# Reshaping a nanobody against an LPS-assembly lipoprotein

The surface covered by this nanobody was mostly the side of a β-sheet, bordered by loops and a helix, on an LPS-assembly lipoprotein from Rhodobacterales. All structures and effects on binding were computed and have not been tested by experiment.

Target: MWWSRGAILSAAAMLAACGFTPVYGPGGAASGLSGQILADAPEDAAGYAYVRQVEDRLGLPTTPLYRLAAEIVLDEDGFGITPARDTTRFQITGTVVYSLSDIASGAPLTSGTLSSFTSYSAPVVRPGAGSVAGNSVTVRAARQDAVERLMTILANQTAARLLATAPDWRP

Starting nanobody: QVQLQESGGGLVQAGGSLRLSCVASGRITDDNTFVWFRQAPGKERKFVAAITPSKLLYAESVKGRFTISRDNAKNTVHLQMNSLKPEDTAVYYCHSFREGSPGHYWGKGTQVTVSS

In silico complex, binder last:
Amino acid sequence: MWWSRGAILSAAAMLAACGFTPVYGPGGAASGLSGQILADAPEDAAGYAYVRQVEDRLGLPTTPLYRLAAEIVLDEDGFGITPARDTTRFQITGTVVYSLSDIASGAPLTSGTLSSFTSYSAPVVRPGAGSVAGNSVTVRAARQDAVERLMTILANQTAARLLATAPDWRP
Amino acid sequence: QVQLQESGGGLVQAGGSLRLSCVASGRITDDNTFVWFRQAPGKERKFVAAITPSKLLYAESVKGRFTISRDNAKNTVHLQMNSLKPEDTAVYYCHSFREGSPGHYWGKGTQVTVSS
């Protein structure tokens, strides 16, 4: 069944790509999956940022054929205080465990892991200095910005991995 | 063809412990990733823990209580579950895959029930 439909669509895409094939243009690898990836509904802010960025690269799922399940695990470490003793540096490592399945059959197609990191700095909060909600809001905002940058990196890596490996998993 | 078989589930009181095993039959290499998922009745499957060639990963809800480990000589992955809570009640599934390979395998699941 997929042979007749897949062959027709693939031939049209190949003809459109004769000369130059940009990754995200018509006939490129990204356009070959455009609108076909349905990411699972996110359950938290990091997941929401990740899915938004996946949709940015692969398009909203207008003709969904494949379901993307992605689990995001964050791990945060402090690097300590700068030599001037007025900021603390943090690193956030993110790992995505993803799997892709065929929506029509439910069959698993591919899975993988991706990892990256980002960092942020925050002011040192000292006892007796009149610690106020403003300092805690600033630290939370810096961390949230770092998480959003990390989700962008991981989403880019996810989209690139799916496109690069598509000849191996696509039916 | 690889088949995965989970074992070690059962009924346990809150605060107790269980050790799940996932045994792979067939060819599995050190490059395989193993993932534990769980699914409560009427809920979606949720990630619990993973062991990759380079990392151990845990869902926030289980960090400090659960430990994933593997015995490559026996093609077995374990999930040690301590300080169990009623919300840990679910069917636990083992999943395995290798990066860049089409082989993706699921077990049939083992029931864990935690009573108060």

Numbering is sequential along each chain, with no antibody scheme. Each candidate was made from the baseline, the best design up to that point, and compared with it. Replacements were always in the binder, mainly in its binding loops, CDR1, CDR2 and CDR3.

## Candidate 1

Phe97, in CDR3, was changed to Ser. Its ring had rested on the target strand at Ser111, Gly112 and Thr113.

With this replacement, predicted association deteriorated sharply, and the baseline stood. No reliable complex emerged. Glycine leaves a strand's backbone exposed for a flat ring to cover, and serine was probably too small to do so.

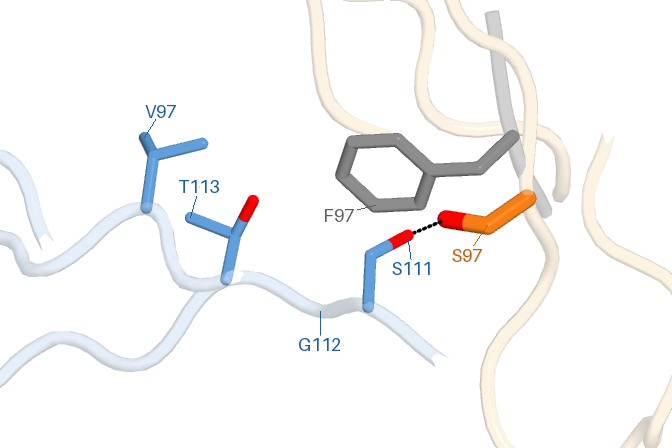
Phe97 to Ser beside target Val97 and Ser111 to Thr113, with the old side chain gray, the new one orange and target residues blue. The close-ups each come from a single predicted structure, whose polar contacts are dashed; some don't hold up in repeat predictions, and the text doesn't count them.

## Candidate 2

This candidate combined Val35 to Gly, Glu99 to Leu and Pro102 to Ile. Val35, in CDR1, had grazed target Val97. In CDR3, Glu99 had packed on target Gly112 and Thr113, hydrogen-bonded to Thr113 and formed a salt bridge with target Arg161. Pro102 had no lasting contact.

The variant was predicted to be strongly affinity-lowering and was dropped. Its placement was uncertain. Leucine cannot make glutamate's polar bonds, although any of the replacements could have contributed.

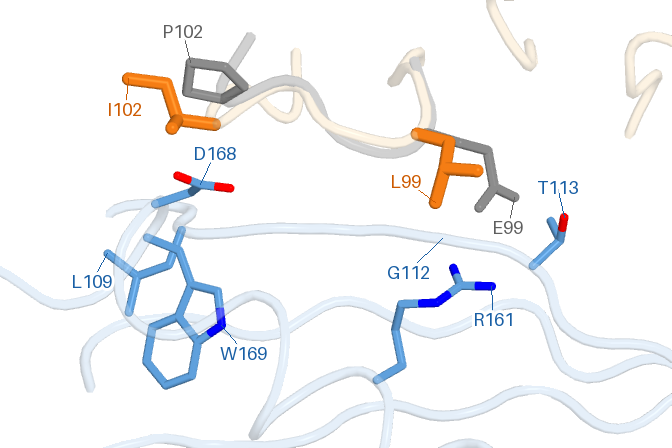
Glu99 to Leu and Pro102 to Ile, overlaid on the earlier pose, near target Gly112, Thr113 and Arg161.

## Candidate 3

Thr52, a CDR2 residue that only brushed target Thr113, was changed to Ile.

Modelled binding got better, and this became the baseline. Ile52 packed on Thr113, suggesting that a larger, nonpolar branched side chain suited the threonine's methyl group. Elsewhere, binder Lys55 gained a salt bridge with target Asp75, while binder His104 lost a hydrogen bond to the backbone of target Ser111.

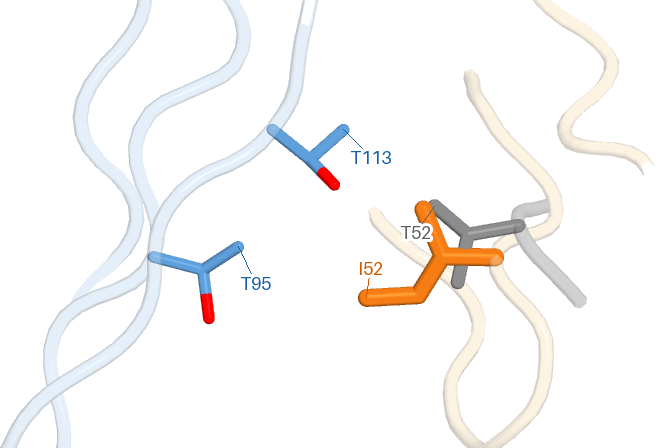
Thr52 to Ile, with target Thr95 and Thr113.

## Candidate 4

Phe97 to Gln was paired with His104 to Asp, both in CDR3. Phe97 had covered target Ser111 to Thr113, and His104 had lain against target Thr110 and Ser111.

In this variant, the computed interaction was greatly weakened, so neither replacement was kept. The binder found no dependable position. Exchanging both rings for flexible or charged groups plausibly stripped packing from the strand.

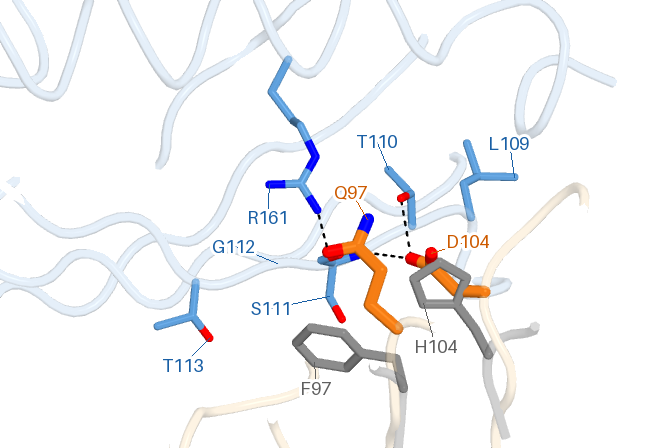
Phe97 to Gln and His104 to Asp, along target Leu109 to Thr113.

## Candidate 5

Val35, which lightly touched target Val97, was changed to Ala.

The predicted effect was much weaker binding, and valine stayed. No convincing complex formed, which so slight a contact hardly explained. Valine may have supported neighboring binder side chains, a role that would also fit the earlier result with glycine.

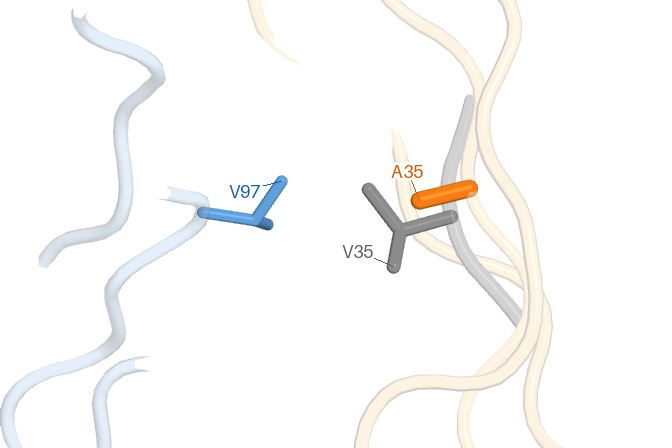
Val35 to Ala, with target Val97.

## Candidate 6

Lys55 to Gly came with His104 to Glu. Lys55, in CDR2, had paired with target Asp75, and His104 had packed on target Thr110 and Ser111.

With these replacements, modelled association deteriorated severely, leaving the baseline in place. The pose could not be trusted. Losing the salt bridge, loosening CDR2 and putting a charge against an uncharged strand were all possible causes.

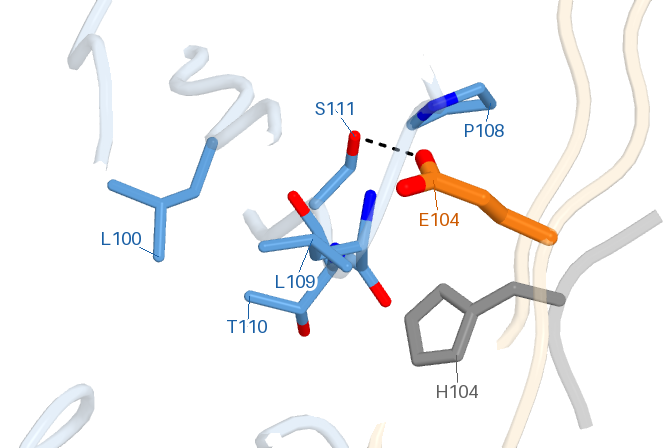
His104 to Glu, near target Pro108 to Ser111.

## Candidate 7

Thr33, in CDR1 and marginally in contact with target Thr113, was changed to Ser.

The variant was predicted to be affinity-lowering and was set aside. Ser33 made no persistent contact, although binder His104 recovered its backbone hydrogen bond to target Ser111. Threonine's methyl group may have filled a small space or steadied the loop.

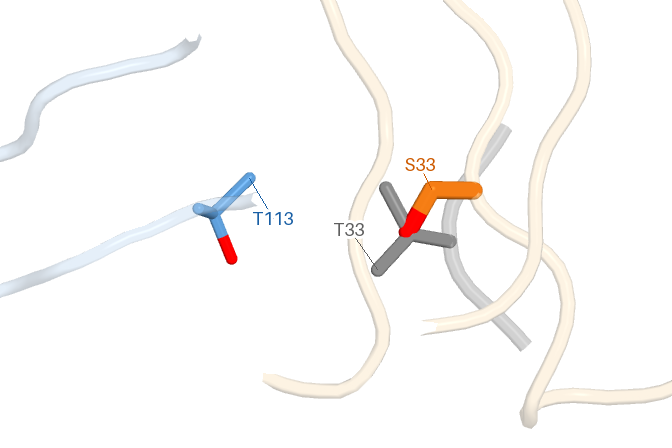
Thr33 to Ser, with target Thr113.

## Candidate 8

Glu99 to Asp was combined with Gly100 to Tyr in CDR3. Glu99 had packed on target Gly112 and bonded to target Thr113 and Arg161, whereas Gly100 had no regular partner.

Computed binding got better, and both replacements entered the baseline. Asp99 kept the salt bridge and the hydrogen bonds to Thr113 and its backbone, and now packed on Thr113. Tyr100 reached the target helix, packing on Arg161 and Thr165 and hydrogen-bonding to Arg161. Covering this extra surface was a likely benefit, though neither replacement was tried alone.

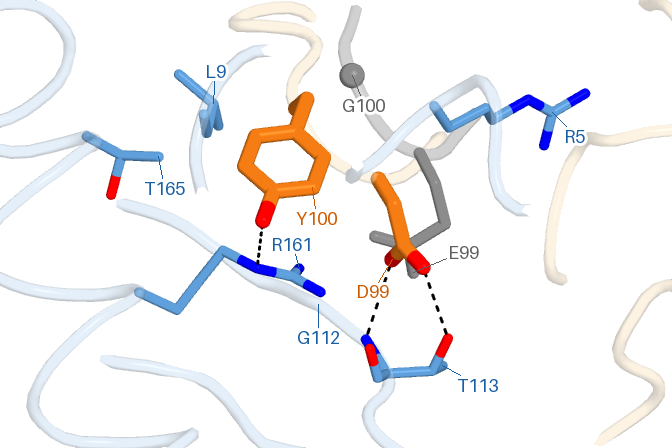
Glu99 to Asp and Gly100 to Tyr, with target Gly112, Thr113, Arg161 and Thr165.

## Candidate 9

Thr33 to Asp accompanied Tyr100 to Phe. Thr33 had skimmed target Thr113, while Tyr100 had packed on target Arg161 and Thr165 and hydrogen-bonded to the arginine.

In this variant, the predicted interaction was greatly weakened, and the baseline remained. Asp33 hydrogen-bonded to Thr113, but binder Asp99 lost a hydrogen bond and its packing there. Phe100 retained only the packing on Arg161. Competition between the aspartates, the missing tyrosine hydroxyl, or both could have been responsible.

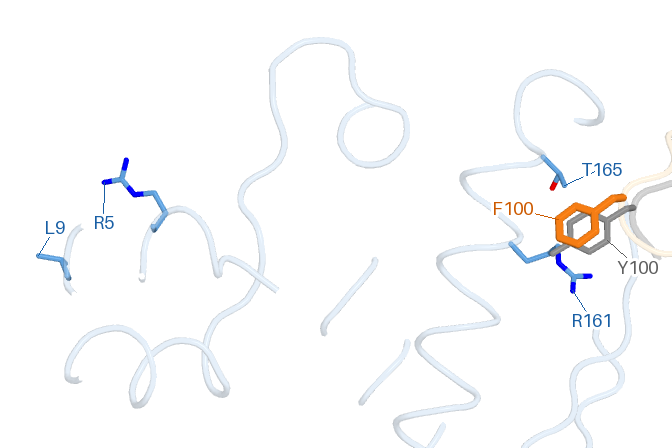
Tyr100 to Phe, with target Arg161 and Thr165.

## Candidate 10

The replacements were Ile52 to Thr, Leu57 to Arg and Tyr100 to Phe. In CDR2, Ile52 had lightly touched target Thr95 and Thr113, and Leu57 had packed on target Val73 and Thr95. Tyr100 had engaged target Arg161 and Thr165.

The expected effect was far weaker binding, and none was retained. No credible pose was found. Arginine's charge may have suited the largely nonpolar patch poorly, but its effect could not be separated from the others.

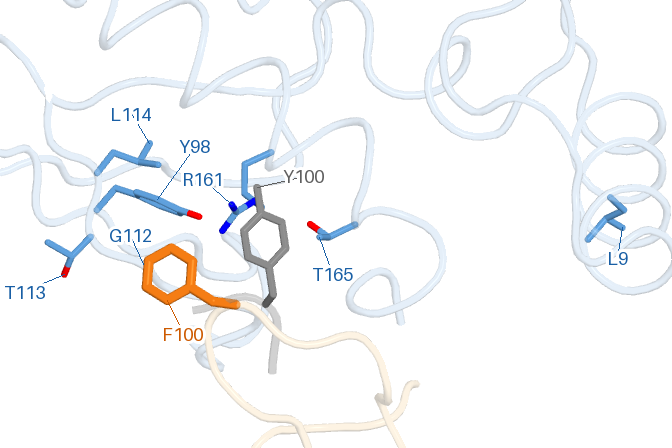
Tyr100 to Phe, near target Thr113, Arg161 and Thr165.

## Candidate 11

Tyr58, in CDR2 at the fringe of target Val73, was changed to Phe.

With this replacement, predicted association held about level, and the baseline kept tyrosine. Phe58 touched Val73 just as lightly, so the hydroxyl appeared dispensable. Binder Phe97 gained packing on target Val97, while binder His95 lost packing on target Ser111.

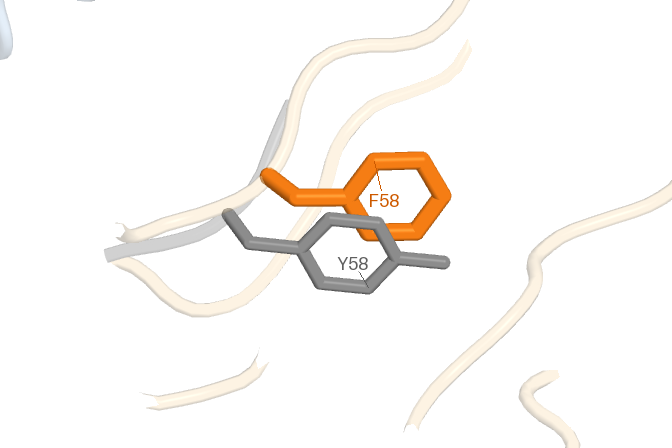
Tyr58 to Phe, with no target residue close enough to be drawn.

## Candidate 12

This candidate carried Lys55 to Tyr, Tyr100 to Glu and His104 to Gln. Lys55 had paired with target Asp75, and Tyr100 with target Arg161 and Thr165. His104 had packed on target Leu109 and Thr110 and hydrogen-bonded to the Leu109 backbone.

The variant was computed to be strongly affinity-lowering and was discarded. Its orientation was unresolved. Glutamate might have attracted Arg161, but this evidently did not offset disturbing several contact sites at once.

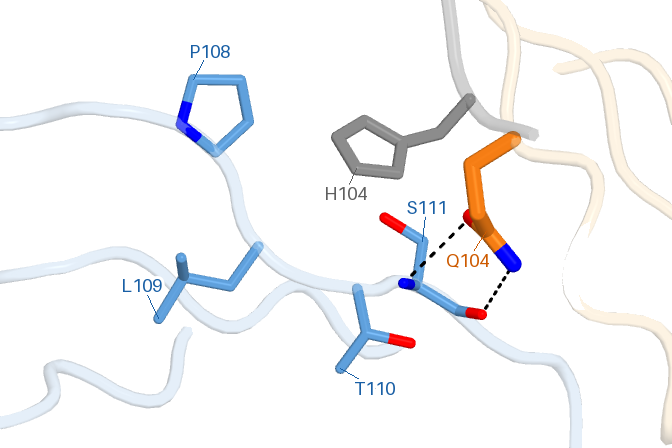
His104 to Gln, beside target Pro108 to Ser111.

## Candidate 13

Ile52, by now only lightly touching target Thr95 and Thr113, was changed back to Thr.

Modelled binding got worse, so isoleucine stayed. Thr52 merely grazed Thr113. The result agreed with candidate 3 and suggested that nonpolar bulk helped here even when direct contact was slight.

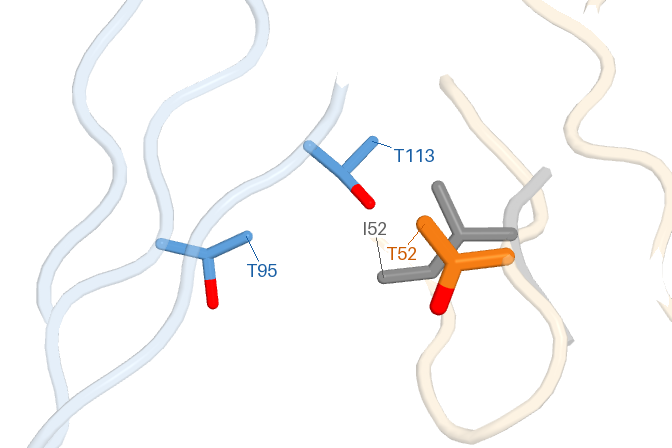
Ile52 to Thr, with target Thr95 and Thr113.

## Candidate 14

Tyr58 to Phe was joined by Ser101 to Gly and His104 to Pro. Tyr58 had brushed target Val73, and Ser101, in CDR3, had no consistent contact. His104 had packed on target Leu109 and Thr110, with a hydrogen bond to the Leu109 backbone.

In this variant, the predicted interaction was strengthened, and all three replacements joined the baseline. Pro104 packed along target Pro108, Leu109, Thr110 and Ser111, while Phe58 remained peripheral and Gly101 found no steady partner. The shifts seen in candidate 11 recurred, and binder Asp99 lost its packing on target Thr113.

Since Phe58 alone had been neutral, the gain probably came from CDR3. Proline's compact ring may have fitted the surface, and glycine may have eased the loop's turn.

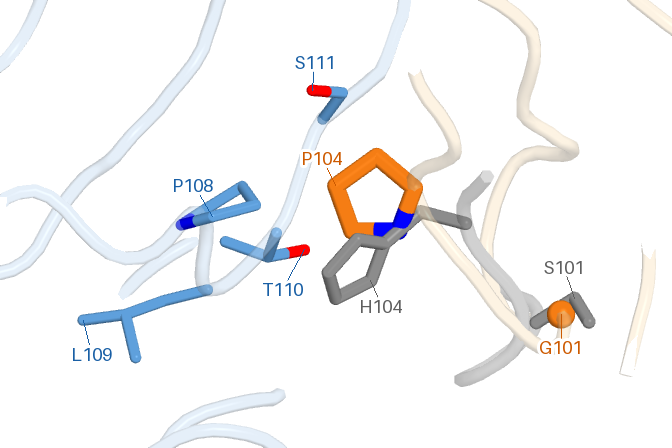
His104 to Pro and Ser101 to Gly, with target Pro108 to Ser111.

## Candidate 15

Phe97 to Leu was paired with Tyr100 to Ala. Phe97 had covered target Val97 and Ser111 to Thr113, and Tyr100 had lain on target Arg161 and Thr165.

The predicted effect was much weaker binding, and the baseline was unchanged. No well-defined complex resulted. Leucine lacks a flat face and alanine has little reach, so packing probably suffered on the strand, the helix or both.

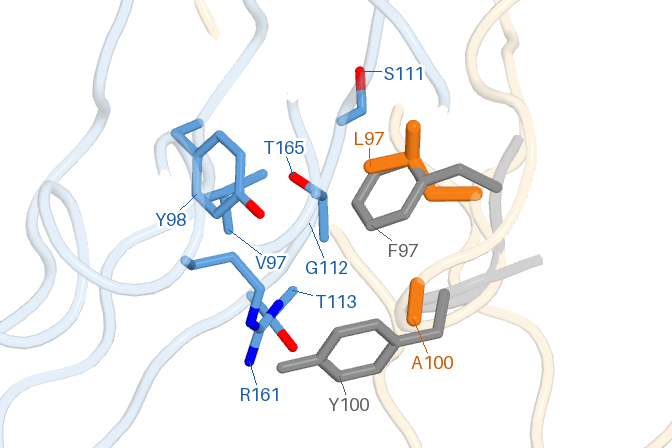
Phe97 to Leu and Tyr100 to Ala, overlaid on the earlier pose, with target Val97, Ser111 to Thr113, Arg161 and Thr165.

## Candidate 16

The replacements were Thr33 to Ile, Leu57 to Asn and Asp99 to Leu. Thr33 had grazed target Thr113, Leu57 had packed on target Val73 and Thr95, and Asp99 had bonded to target Thr113 and Arg161.

With these changes, computed association deteriorated sharply, and they were dropped. The binder could not be placed reliably. A polar group on a nonpolar patch and a hydrocarbon among polar partners were both plausible liabilities.

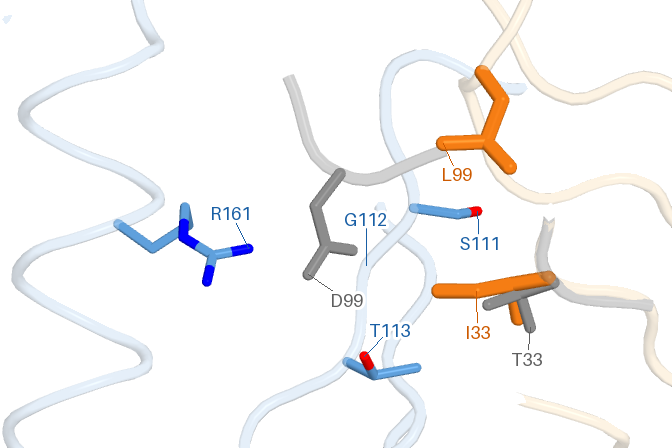
Asp99 to Leu and Thr33 to Ile, overlaid on the earlier pose, with target Ser111 to Thr113 and Arg161.

## Candidate 17

Ile52 to Gln came with Phe58 to Trp. Ile52 had lightly touched target Thr95 and Thr113, and Phe58 target Val73.

The variant was predicted to be strongly affinity-lowering and was not kept. Gln52 packed on and hydrogen-bonded to Thr113, while Trp58 stayed peripheral. Binder His95 regained packing on target Ser111, but binder Pro104 lost it, and binder Lys55 lost its salt bridge to target Asp75. Either replacement may have shifted CDR2 at a cost greater than the new bond's worth.

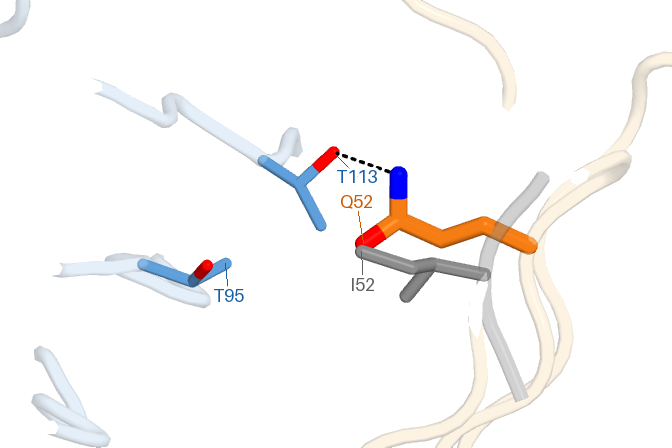
Ile52 to Gln, with target Thr95 and Thr113.

## Candidate 18

Phe97, packed on target Val97 and Ser111 to Thr113, was changed to Trp.

Modelled binding got far worse, and phenylalanine stayed. Trp97 kept those contacts and added a hydrogen bond to the Ser111 backbone, but binder Asp99 lost its bond to the Thr113 backbone. The larger ring may have crowded its neighbor, implying a site closely sized for phenylalanine.

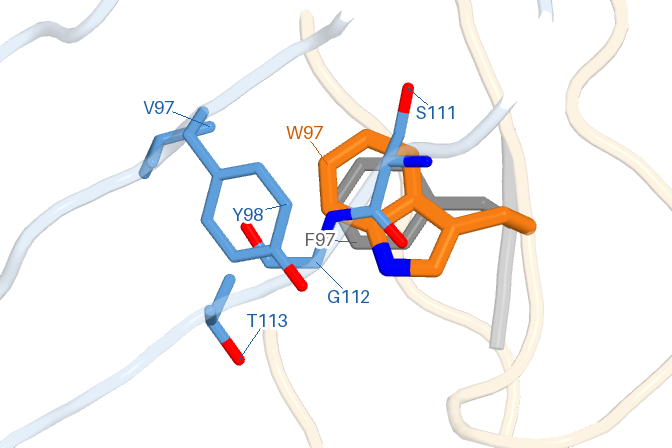
Phe97 to Trp, with target Val97 and Ser111 to Thr113.

## The final design and the target's preferences

Candidate 14 was the best overall, with a confidently modelled interface and far better predicted binding than the start. It carried Thr52 to Ile, Tyr58 to Phe, Glu99 to Asp, Gly100 to Tyr, Ser101 to Gly and His104 to Pro.

Final nanobody: QVQLQESGGGLVQAGGSLRLSCVASGRITDDNTFVWFRQAPGKERKFVAAIIPSKLLFAESVKGRFTISRDNAKNTVHLQMNSLKPEDTAVYYCHSFRDYGPGPYWGKGTQVTVSS

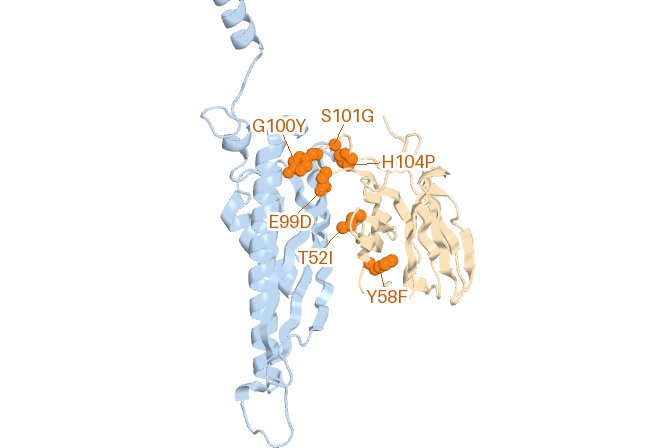
The final complex, with the target pale blue, the binder pale orange and side chains that differ from the start as orange spheres.

The predictions favored a CDR3 fitted along target Pro108 to Thr113: phenylalanine at binder position 97 over target Gly112, an acid at 99 linking target Thr113 and Arg161, tyrosine at 100 against the helix, and proline at 104. In CDR2 they favored nonpolar Ile52 and Leu57, with Lys55 facing target Asp75. Only among these positions 52 and 97 were tested singly, so the other preferences were less certain. Binder position 58 accepted tyrosine or phenylalanine. Framework contacts, never varied, included salt bridges from binder Glu44 and Lys46 to target Arg67 and Glu43, respectively.

The predictions argued against shrinking binder Thr33 or Val35, making position 97 either smaller or larger, removing the charge at 55 or 99, and adding hydrogen bonds at the expense of established contacts.